# Antibody Fv variants against a BrnT family toxin

The target was a bacterial BrnT family toxin.

Target sequence: MNKLEFTWDSQKAESNIQKHGISFEEAKSAFIDDNARLIYDPDHSQDEDRFILLGISVYYRLLVVCHCYRENDAIIRIISARKANKLEHKQYQEFL

Starting Fv: VH: QVQLQQSGPRLVRPSQTLSLTCAISGDSVSSKYVSWSWIRQSPSRGLEWLGRTLYNNEWYNDYAVSVKSRITVNPDTSRNQFTLQLNSVTPEDTALYYCARREYDKKVGYDEKFEYWGQGTLVTVSS VL: QSALTQPASVSGSPGQSITISCTGTSSNLGDYSFVNWYQQHPDKAPKVLLYEDDKRPSGVSSRFSGSKSGNTASLTISGLQAEDQADYHCSSEDDNDLAVFGGGTKLTVL

Predicted complex (target, then binder):
């Protein structure tokens, strides 16, 4: 029922396209995947809790989206996004 | 069974627009988890993917960098077909053109394969 | 110039095994992409032979196998037969998940 709200740093979004070929607009679409998996990332959660979304984008590719939550979990901040590797594809398949 | 039937002219003059049509039976151009591509083949370059259209609640298009400034791929839901327009052609665009359907596996989220192909249309670009 | 490199031709005798290589870069053939192989007989459209590096569709003989190591994929045909004479194409995806193809390999069965 609630609409998802997103934010990100524009310079980080641009560098992510250069580094990984993935726009944060595409990464945002992976959150709509009903089969997406949310994984807590304790290794990167020192100052704030960080999470990994493993979800399929509107271009039908599996993404790994690092993010955190803001405004009492009302806003998702996208930190980075990339294509899943073969092992992450297998991990996604096991959830189905 | 999915079938792709191509139509369009076989001779196009330089600087004109190459237009081809791919009619679909056994599936819908707006089906989810598929995409509709144009691929061409020449002796010097082999198979070359040109672009696609796909539906996922909205229409999305992607084009190869080599032709991105000149190409359009359009779906037509009322006729259940999709088209290629390639503007400003040169003799370098002479090739055997195919339309093809790619399936996506929901479990892996990747383009798996081009399983269904049209019959091919040899287009010559010449004065 | 094709995005992926294949030998232009290979040949073998009936009963032998042959291997066709397909080499790319880390950005278009590696851990983040799947390699597919297509067989194409004269005057026909390509037909899927292998997908996801090494998987065979229903109806494709187990004489066809695939492998991938580093930035190179390989198609191996064992027990070579006359009907295997065809063009073979590899494909992969670039960083934007867009399809790229090799230049094709003509297999001649002697």

All structures and binding effects described here were predicted by a model, and none was measured in an experiment.

## CDR-H2 and the target loop at Val58

Step 1, H:Asn56Tyr/L:Asp95Arg, ranked worse than the starting Fv, which served as the reference, or best design so far. (H: and L: mark the antibody's heavy and light chains, each numbered sequentially; target residues have no prefix.) H:Asn56 in CDR-H2 had hydrogen-bonded to the Val58 backbone and rested against target Tyr60, while L:Asp95 in CDR-L3 had grazed His20, Gly21 and Arg61. The variant could not be placed reliably on the toxin. Losing the small amide, or putting a positive charge near Arg61, may have been responsible.

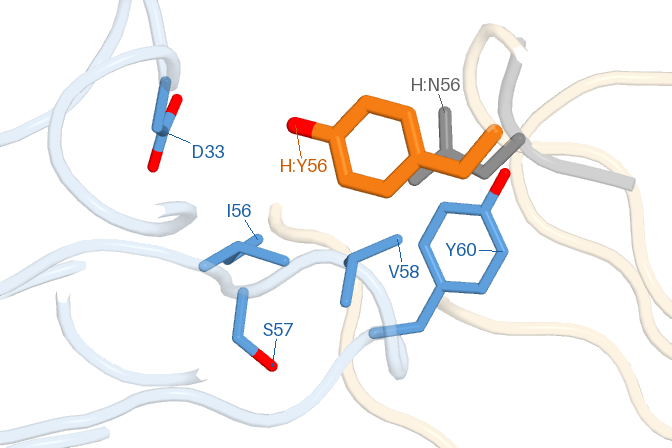
H:Asn56Tyr beside target Ser57, Val58 and Tyr60, with the old side chain in gray, the new one in orange and target residues in blue. In every panel, a dashed line is a polar contact in that particular model; the text goes by what most predictions agree on, which may be fewer bonds.

In step 2, H:Asn56Arg/L:Gly30Leu also scored below the reference. Its binding geometry was uncertain. L:Gly30 in CDR-L1 had made no lasting contact, whereas H:Asn56 had gripped the Val58 backbone. Both replacements of this asparagine were much larger, which suggested a need for a short polar side chain, although neither was tested alone.

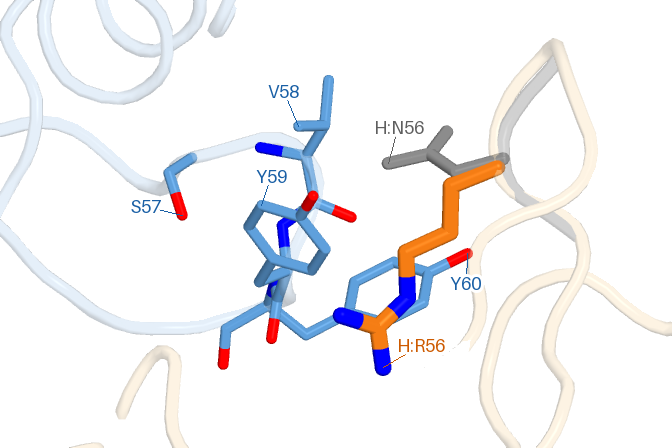
H:Asn56Arg, superimposed on the earlier design's pose, near target Val58, Tyr59 and Tyr60.

H:Tyr60Ile/L:Asp95Gln, step 3, was less likely to bind, by the model. The ring of H:Tyr60 had covered Val58 and Tyr59 in a target loop, and L:Asp95 had made only marginal contacts. No dependable complex emerged. Branched isoleucine may be a poor substitute for a flat ring here, but the loss of the light-chain charge could also have mattered.

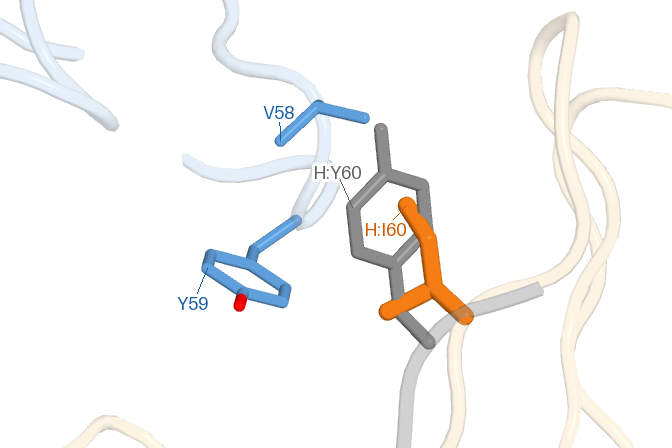
H:Tyr60Ile next to target Val58 and Tyr59.

## CDR-H3 and the flanking loops

Step 4 introduced H:Gly109Asp/L:Asp31Tyr and was inferior by the score. H:Gly109 in CDR-H3 had formed a main-chain hydrogen bond with the backbone of Arg61, while L:Asp31 had only brushed Asn85 and Lys86. The model found no convincing placement for the variant. So close an approach between backbones may leave little room for a side chain at H:109.

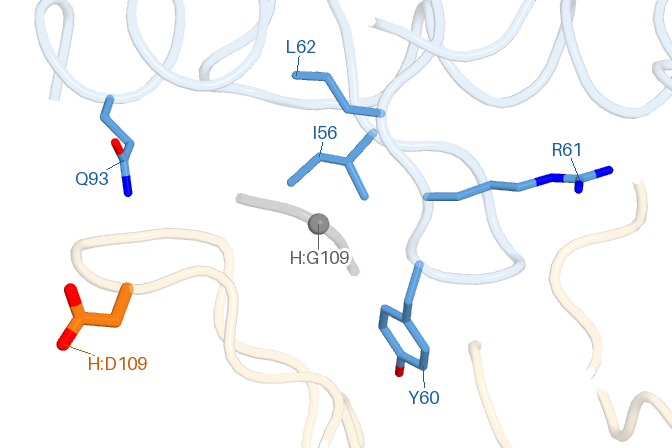
H:Gly109Asp, overlaid on the earlier design's pose, among target Tyr60, Arg61 and Leu62.

The single mutation H:Leu54Phe, step 5, ranked level with the reference and was not kept. Leucine at this CDR-H2 position had touched target Tyr60, and phenylalanine reached Tyr59 as well. Elsewhere, the H:Val108 backbone gained a hydrogen bond to Gln93 and L:Phe34 met His89, while H:Lys107 left Leu96. The larger ring was accommodated without a net benefit.

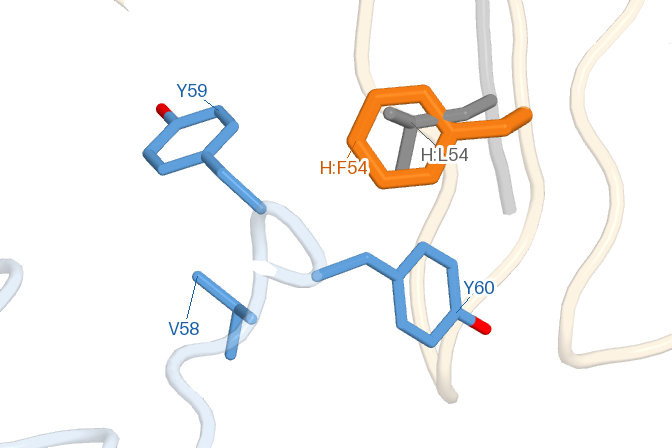
H:Leu54Phe with target Val58, Tyr59 and Tyr60.

With H:Val108Leu/H:Gly109Asn in step 6, the modelled interface deteriorated. H:Val108 had leaned on Gln93 and bonded through its backbone to His89 in a target helix, next to the glycine's link with Arg61. The new contacts could not be determined. This second loss on replacing H:Gly109 fitted a preference for glycine, though leucine may have contributed.

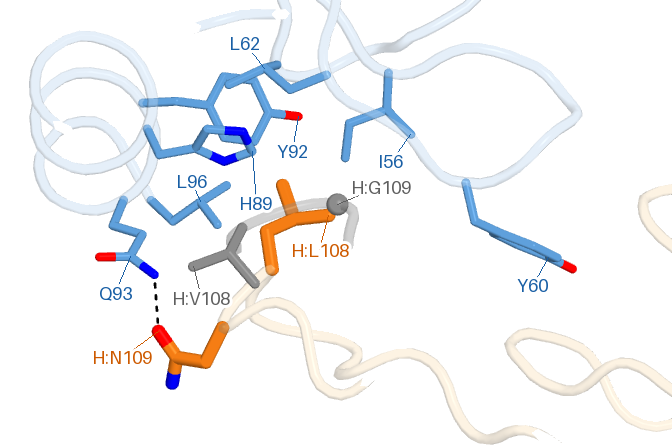
H:Val108Leu/H:Gly109Asn amid target Leu62, His89, Tyr92 and Gln93.

Step 7, H:Lys107Tyr/L:Asp95Glu, ranked worse. H:Lys107 had lain against Leu96, and L:Asp95 had sat at the fringe near Arg61. Glutamate preserved the negative charge, so charge loss was not the cause. With no trustworthy structure for the variant, the contacts left this result unexplained.

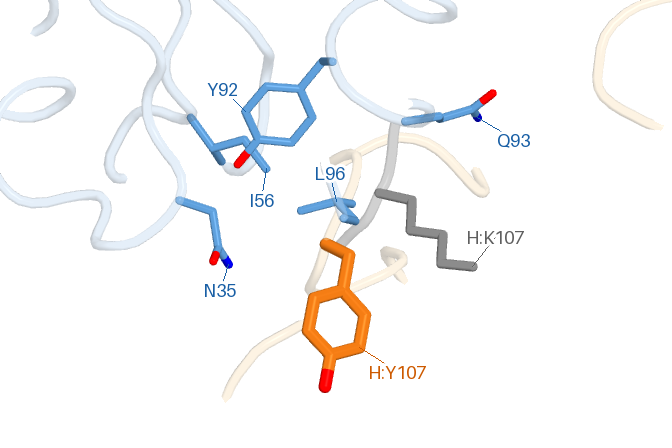
H:Lys107Tyr near target Tyr92, Gln93 and Leu96.

The score was essentially unchanged by H:Tyr60Phe/L:Asp97Glu in step 8, and the reference stayed. H:Phe60 covered Val58 and Tyr59 as tyrosine had, suggesting that the hydroxyl was dispensable. L:Glu97 gave up the aspartate's salt bridge to Lys83 and its contact with Arg61. Hydrogen bonds from the backbones of L:Tyr32 to Lys83 and L:Asn96 to Arg61 also disappeared, while L:Asp95 settled against His20. This part of the light-chain interface appeared to tolerate rearrangement.

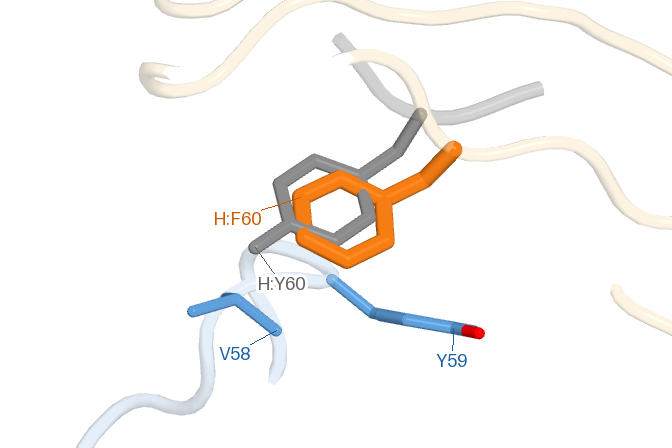
H:Tyr60Phe alongside target Val58 and Tyr59.

Step 9, H:Tyr104Phe/H:Val108Lys, scored about even with the reference and was not carried forward. Either ring at H:104 in CDR-H3 lay against target Tyr60. H:Lys108 only skimmed His89 and Gln93, where valine had provided a backbone hydrogen bond and closer packing. Either those contacts mattered little or the phenylalanine offset their loss.

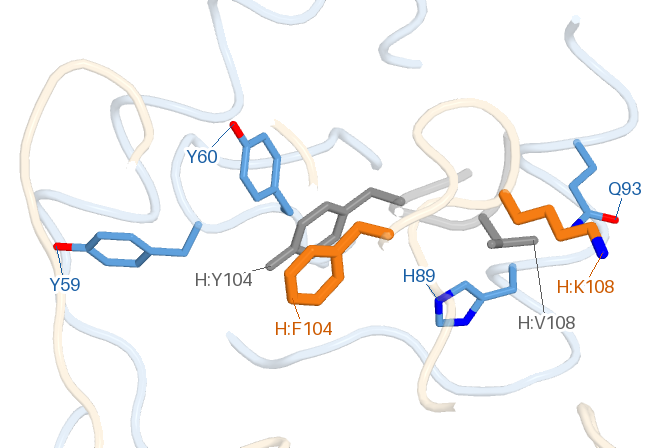
H:Tyr104Phe/H:Val108Lys with target Tyr59, Tyr60, His89 and Gln93.

In step 10, H:Tyr60Trp/L:Tyr32Glu made binding less likely, by the model. L:Tyr32 in CDR-L1 had spread across Lys83, Ala84 and Asn85, with its backbone bonded to Lys83, and H:Tyr60 had covered Val58 and Tyr59. The variant's position on the toxin was unresolved. Glutamate lacks tyrosine's broad packing surface and tryptophan might crowd the Val58 loop, so either mutation was a plausible cause.

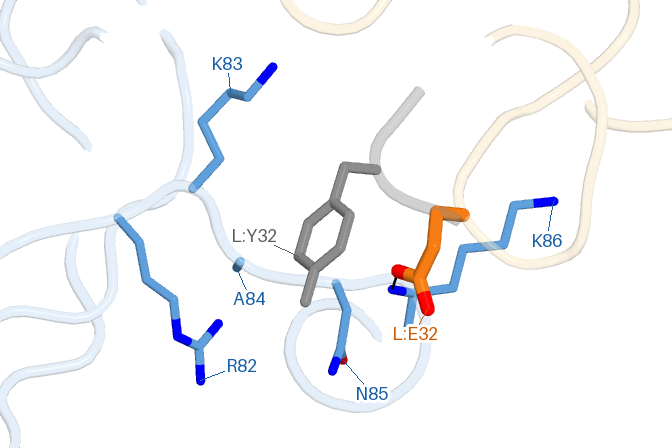
L:Tyr32Glu beside target Lys83, Ala84 and Asn85.

## The surroundings of target Tyr60

H:Tyr104Phe alone, step 11, left the ranking about where it was, and the starting Fv remained the reference. The ring still met target Tyr60, and L:Phe34 picked up a contact with His89. The hydroxyl seemed unimportant in this background, which implied that H:Val108Lys had also been roughly neutral in step 9.

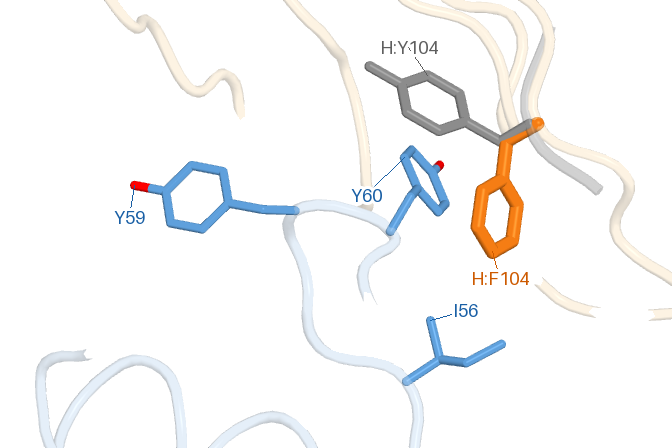
H:Tyr104Phe near target Ile56, Tyr59 and Tyr60.

Step 12, H:Tyr33Arg, scored below the reference. H:Tyr33 in CDR-H1 had both pressed against target Tyr60 and hydrogen-bonded to it through its own backbone. The arginine variant had no well-defined binding mode. Here the loss belonged to a single mutation, probably because a flexible, charged side chain replaced an aromatic partner of the target's ring.

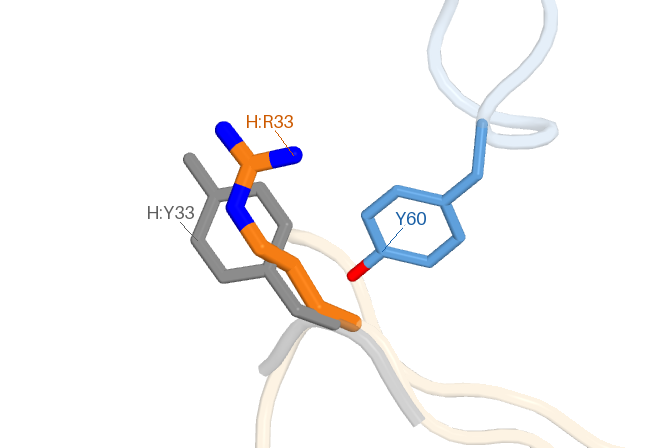
H:Tyr33Arg next to target Tyr60.

Step 13, H:Asp111Trp, ranked far better and became the reference. The aspartate in CDR-H3 had made no persistent contact with the toxin. Tryptophan lay against target Tyr60 and hydrogen-bonded to its backbone. In addition, H:Tyr104 reached Ile56, and the L:Asp95 backbone replaced that of L:Tyr32 in bonding to Lys83. An indole offers a wide nonpolar face together with an NH donor, and engaging both the ring and the main chain of target Tyr60 plausibly explained the large gain.

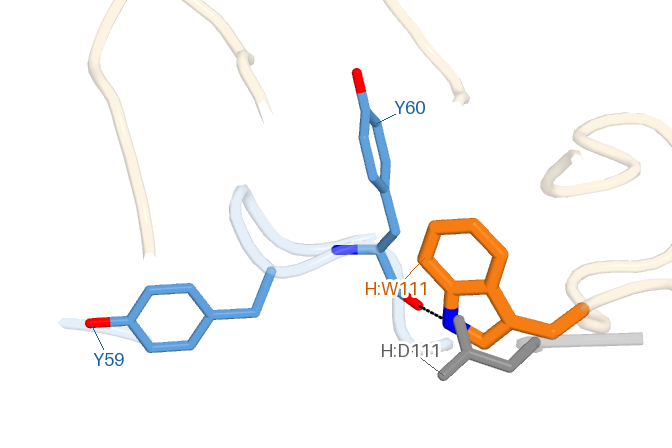
H:Asp111Trp with target Tyr59 and Tyr60.

H:Tyr60Trp/H:Lys106Met, step 14, scored far below this new reference. H:Trp60 kept Tyr59 but lost Val58, and the H:Tyr55 backbone no longer bonded to target Tyr60. H:Met106 made firmer contact with Ile56, whereas lysine had lightly touched Ile56, Tyr92 and Leu96. Tryptophan at H:60 had now appeared in two inferior variants, hinting that it was too bulky, but its effect was not separated from that of its partners.

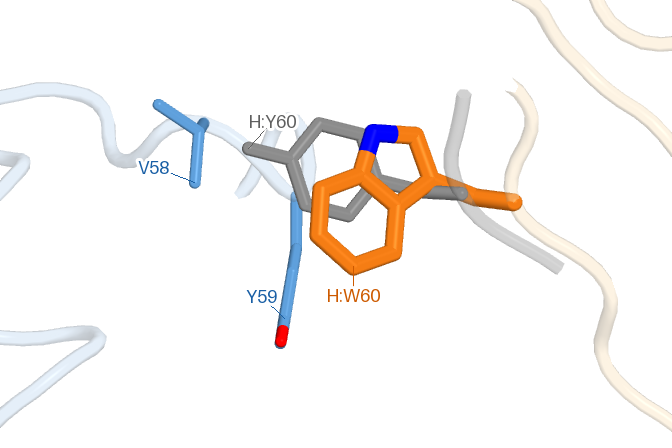
H:Tyr60Trp beside target Val58 and Tyr59.

In step 15, H:Lys106Pro was inferior by the score. Proline stayed loosely near Ile56 and Tyr92 but no longer reached Leu96, and the backbone hydrogen bond of L:Asp95 moved from Lys83 to Arg61. These small shifts did not clearly account for the result. Since methionine had also featured in a loss, the lysine's charge may have been useful, and proline may additionally have constrained CDR-H3.

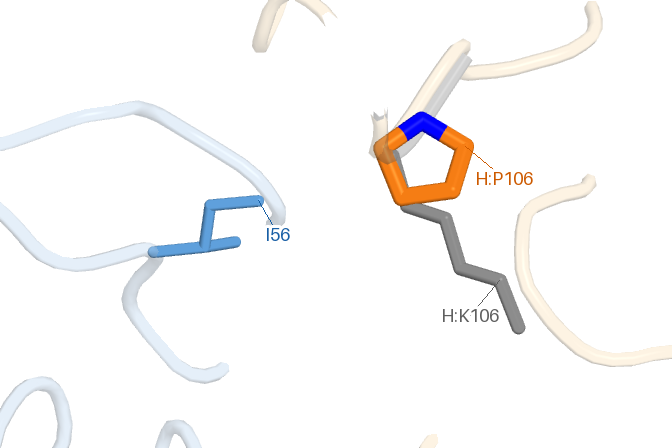
H:Lys106Pro near target Ile56.

The modelled interface improved with H:Leu54Phe/L:Tyr32Leu in step 16, and both mutations joined the reference. H:Phe54 again extended the contact from target Tyr60 to Tyr59. L:Leu32 retained Asn85, all that the tyrosine had still been packing against. H:Asp62 gained a hydrogen bond to Tyr59, while H:Tyr55 lost its bond to target Tyr60 and H:Tyr60 drew away from Val58. The same losses had occurred in step 14, so they alone were unlikely to explain that drop. As H:Leu54Phe had been neutral earlier, the gain could have come from L:Leu32, from the pair, or from phenylalanine in the presence of H:Trp111.

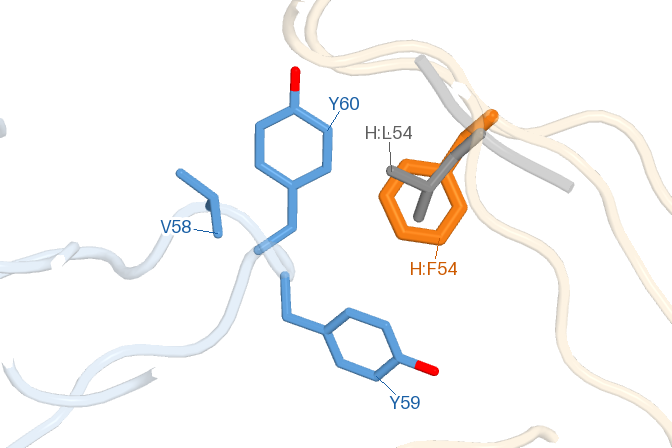
H:Leu54Phe alongside target Val58, Tyr59 and Tyr60.

Step 17, H:Tyr33Met, ranked worse. Methionine preserved both the backbone hydrogen bond and the packing with target Tyr60, so no missing contact explained the decline. Taken with the arginine result, it suggested that a rigid aromatic ring suited this position better than a flexible chain, whether charged or nonpolar.

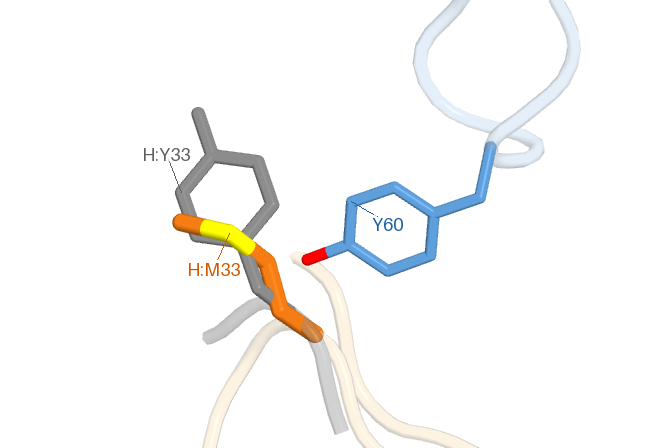
H:Tyr33Met beside target Tyr60.

Step 18, H:Ser31Lys/H:Tyr104Phe, scored above the reference and was adopted. Neither serine nor lysine at H:31 in CDR-H1 made steady contact with the toxin. H:Phe104 kept Ile56 and target Tyr60 and added Arg61. The H:Tyr55 bond to target Tyr60 and the H:Tyr60 contact with Val58 returned, while H:Asp62 released Tyr59. Removing the hydroxyl, neutral in step 11, may have let the ring sit closer in this altered background, but an indirect effect of the lysine could not be excluded.

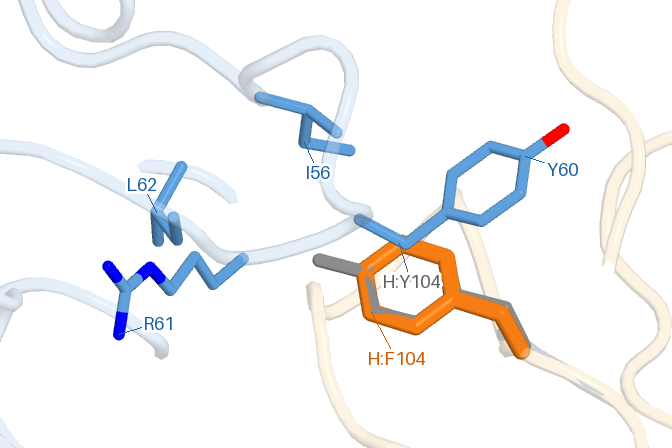
H:Tyr104Phe among target Ile56, Tyr60, Arg61 and Leu62.

## The whole interface

The best design overall came from step 18. It carried H:Ser31Lys/H:Leu54Phe/H:Tyr104Phe/H:Asp111Trp/L:Tyr32Leu, ranked far better than the starting Fv and had a confidently predicted interface.

Final Fv: VH: QVQLQQSGPRLVRPSQTLSLTCAISGDSVSKKYVSWSWIRQSPSRGLEWLGRTFYNNEWYNDYAVSVKSRITVNPDTSRNQFTLQLNSVTPEDTALYYCARREFDKKVGYWEKFEYWGQGTLVTVSS VL: QSALTQPASVSGSPGQSITISCTGTSSNLGDLSFVNWYQQHPDKAPKVLLYEDDKRPSGVSSRFSGSKSGNTASLTISGLQAEDQADYHCSSEDDNDLAVFGGGTKLTVL

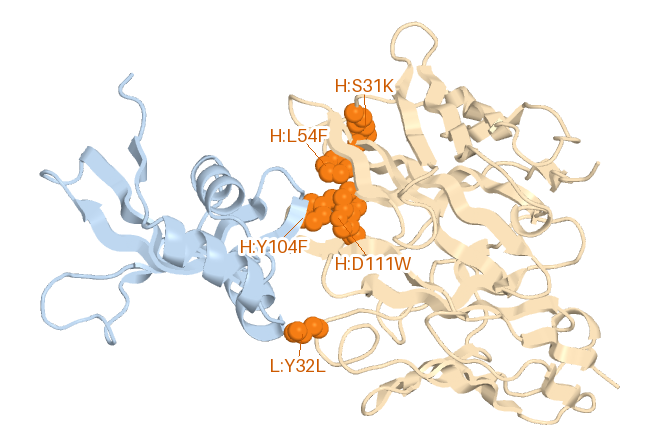
The final complex, with the target in pale blue, the binder in pale orange and the side chains that differ from the start as orange spheres.

The predictions favored a binder that surrounded target Tyr60 with aromatic side chains: H:Tyr33, H:Phe54, H:Phe104 and H:Trp111. Tryptophan at H:111, which also bonded to the target backbone, gave the only gain traced to a single mutation. The phenylalanines were neutral alone in the starting Fv and ranked better only in later pairs. At the adjoining Val58 and Tyr59 loop, paired mutations pointed to a short amide at H:56 and tyrosine or phenylalanine at H:60.

Around this core, H:Val108 and H:Tyr110 met His89, L:Leu32 and L:Phe34 rested on Asn85 and Lys86, and Lys83 was held by the L:Asp95 backbone and a salt bridge from L:Asp97. Parts of this rim seemed more forgiving, since contacts at H:108 and L:97 could loosen without a net cost.

The predictions argued most directly against arginine or methionine at H:33 and proline at H:106. With less certainty, because the mutations came in pairs, they also disfavored large residues at H:56, isoleucine or tryptophan at H:60, and replacement of H:Gly109 or L:Asp95.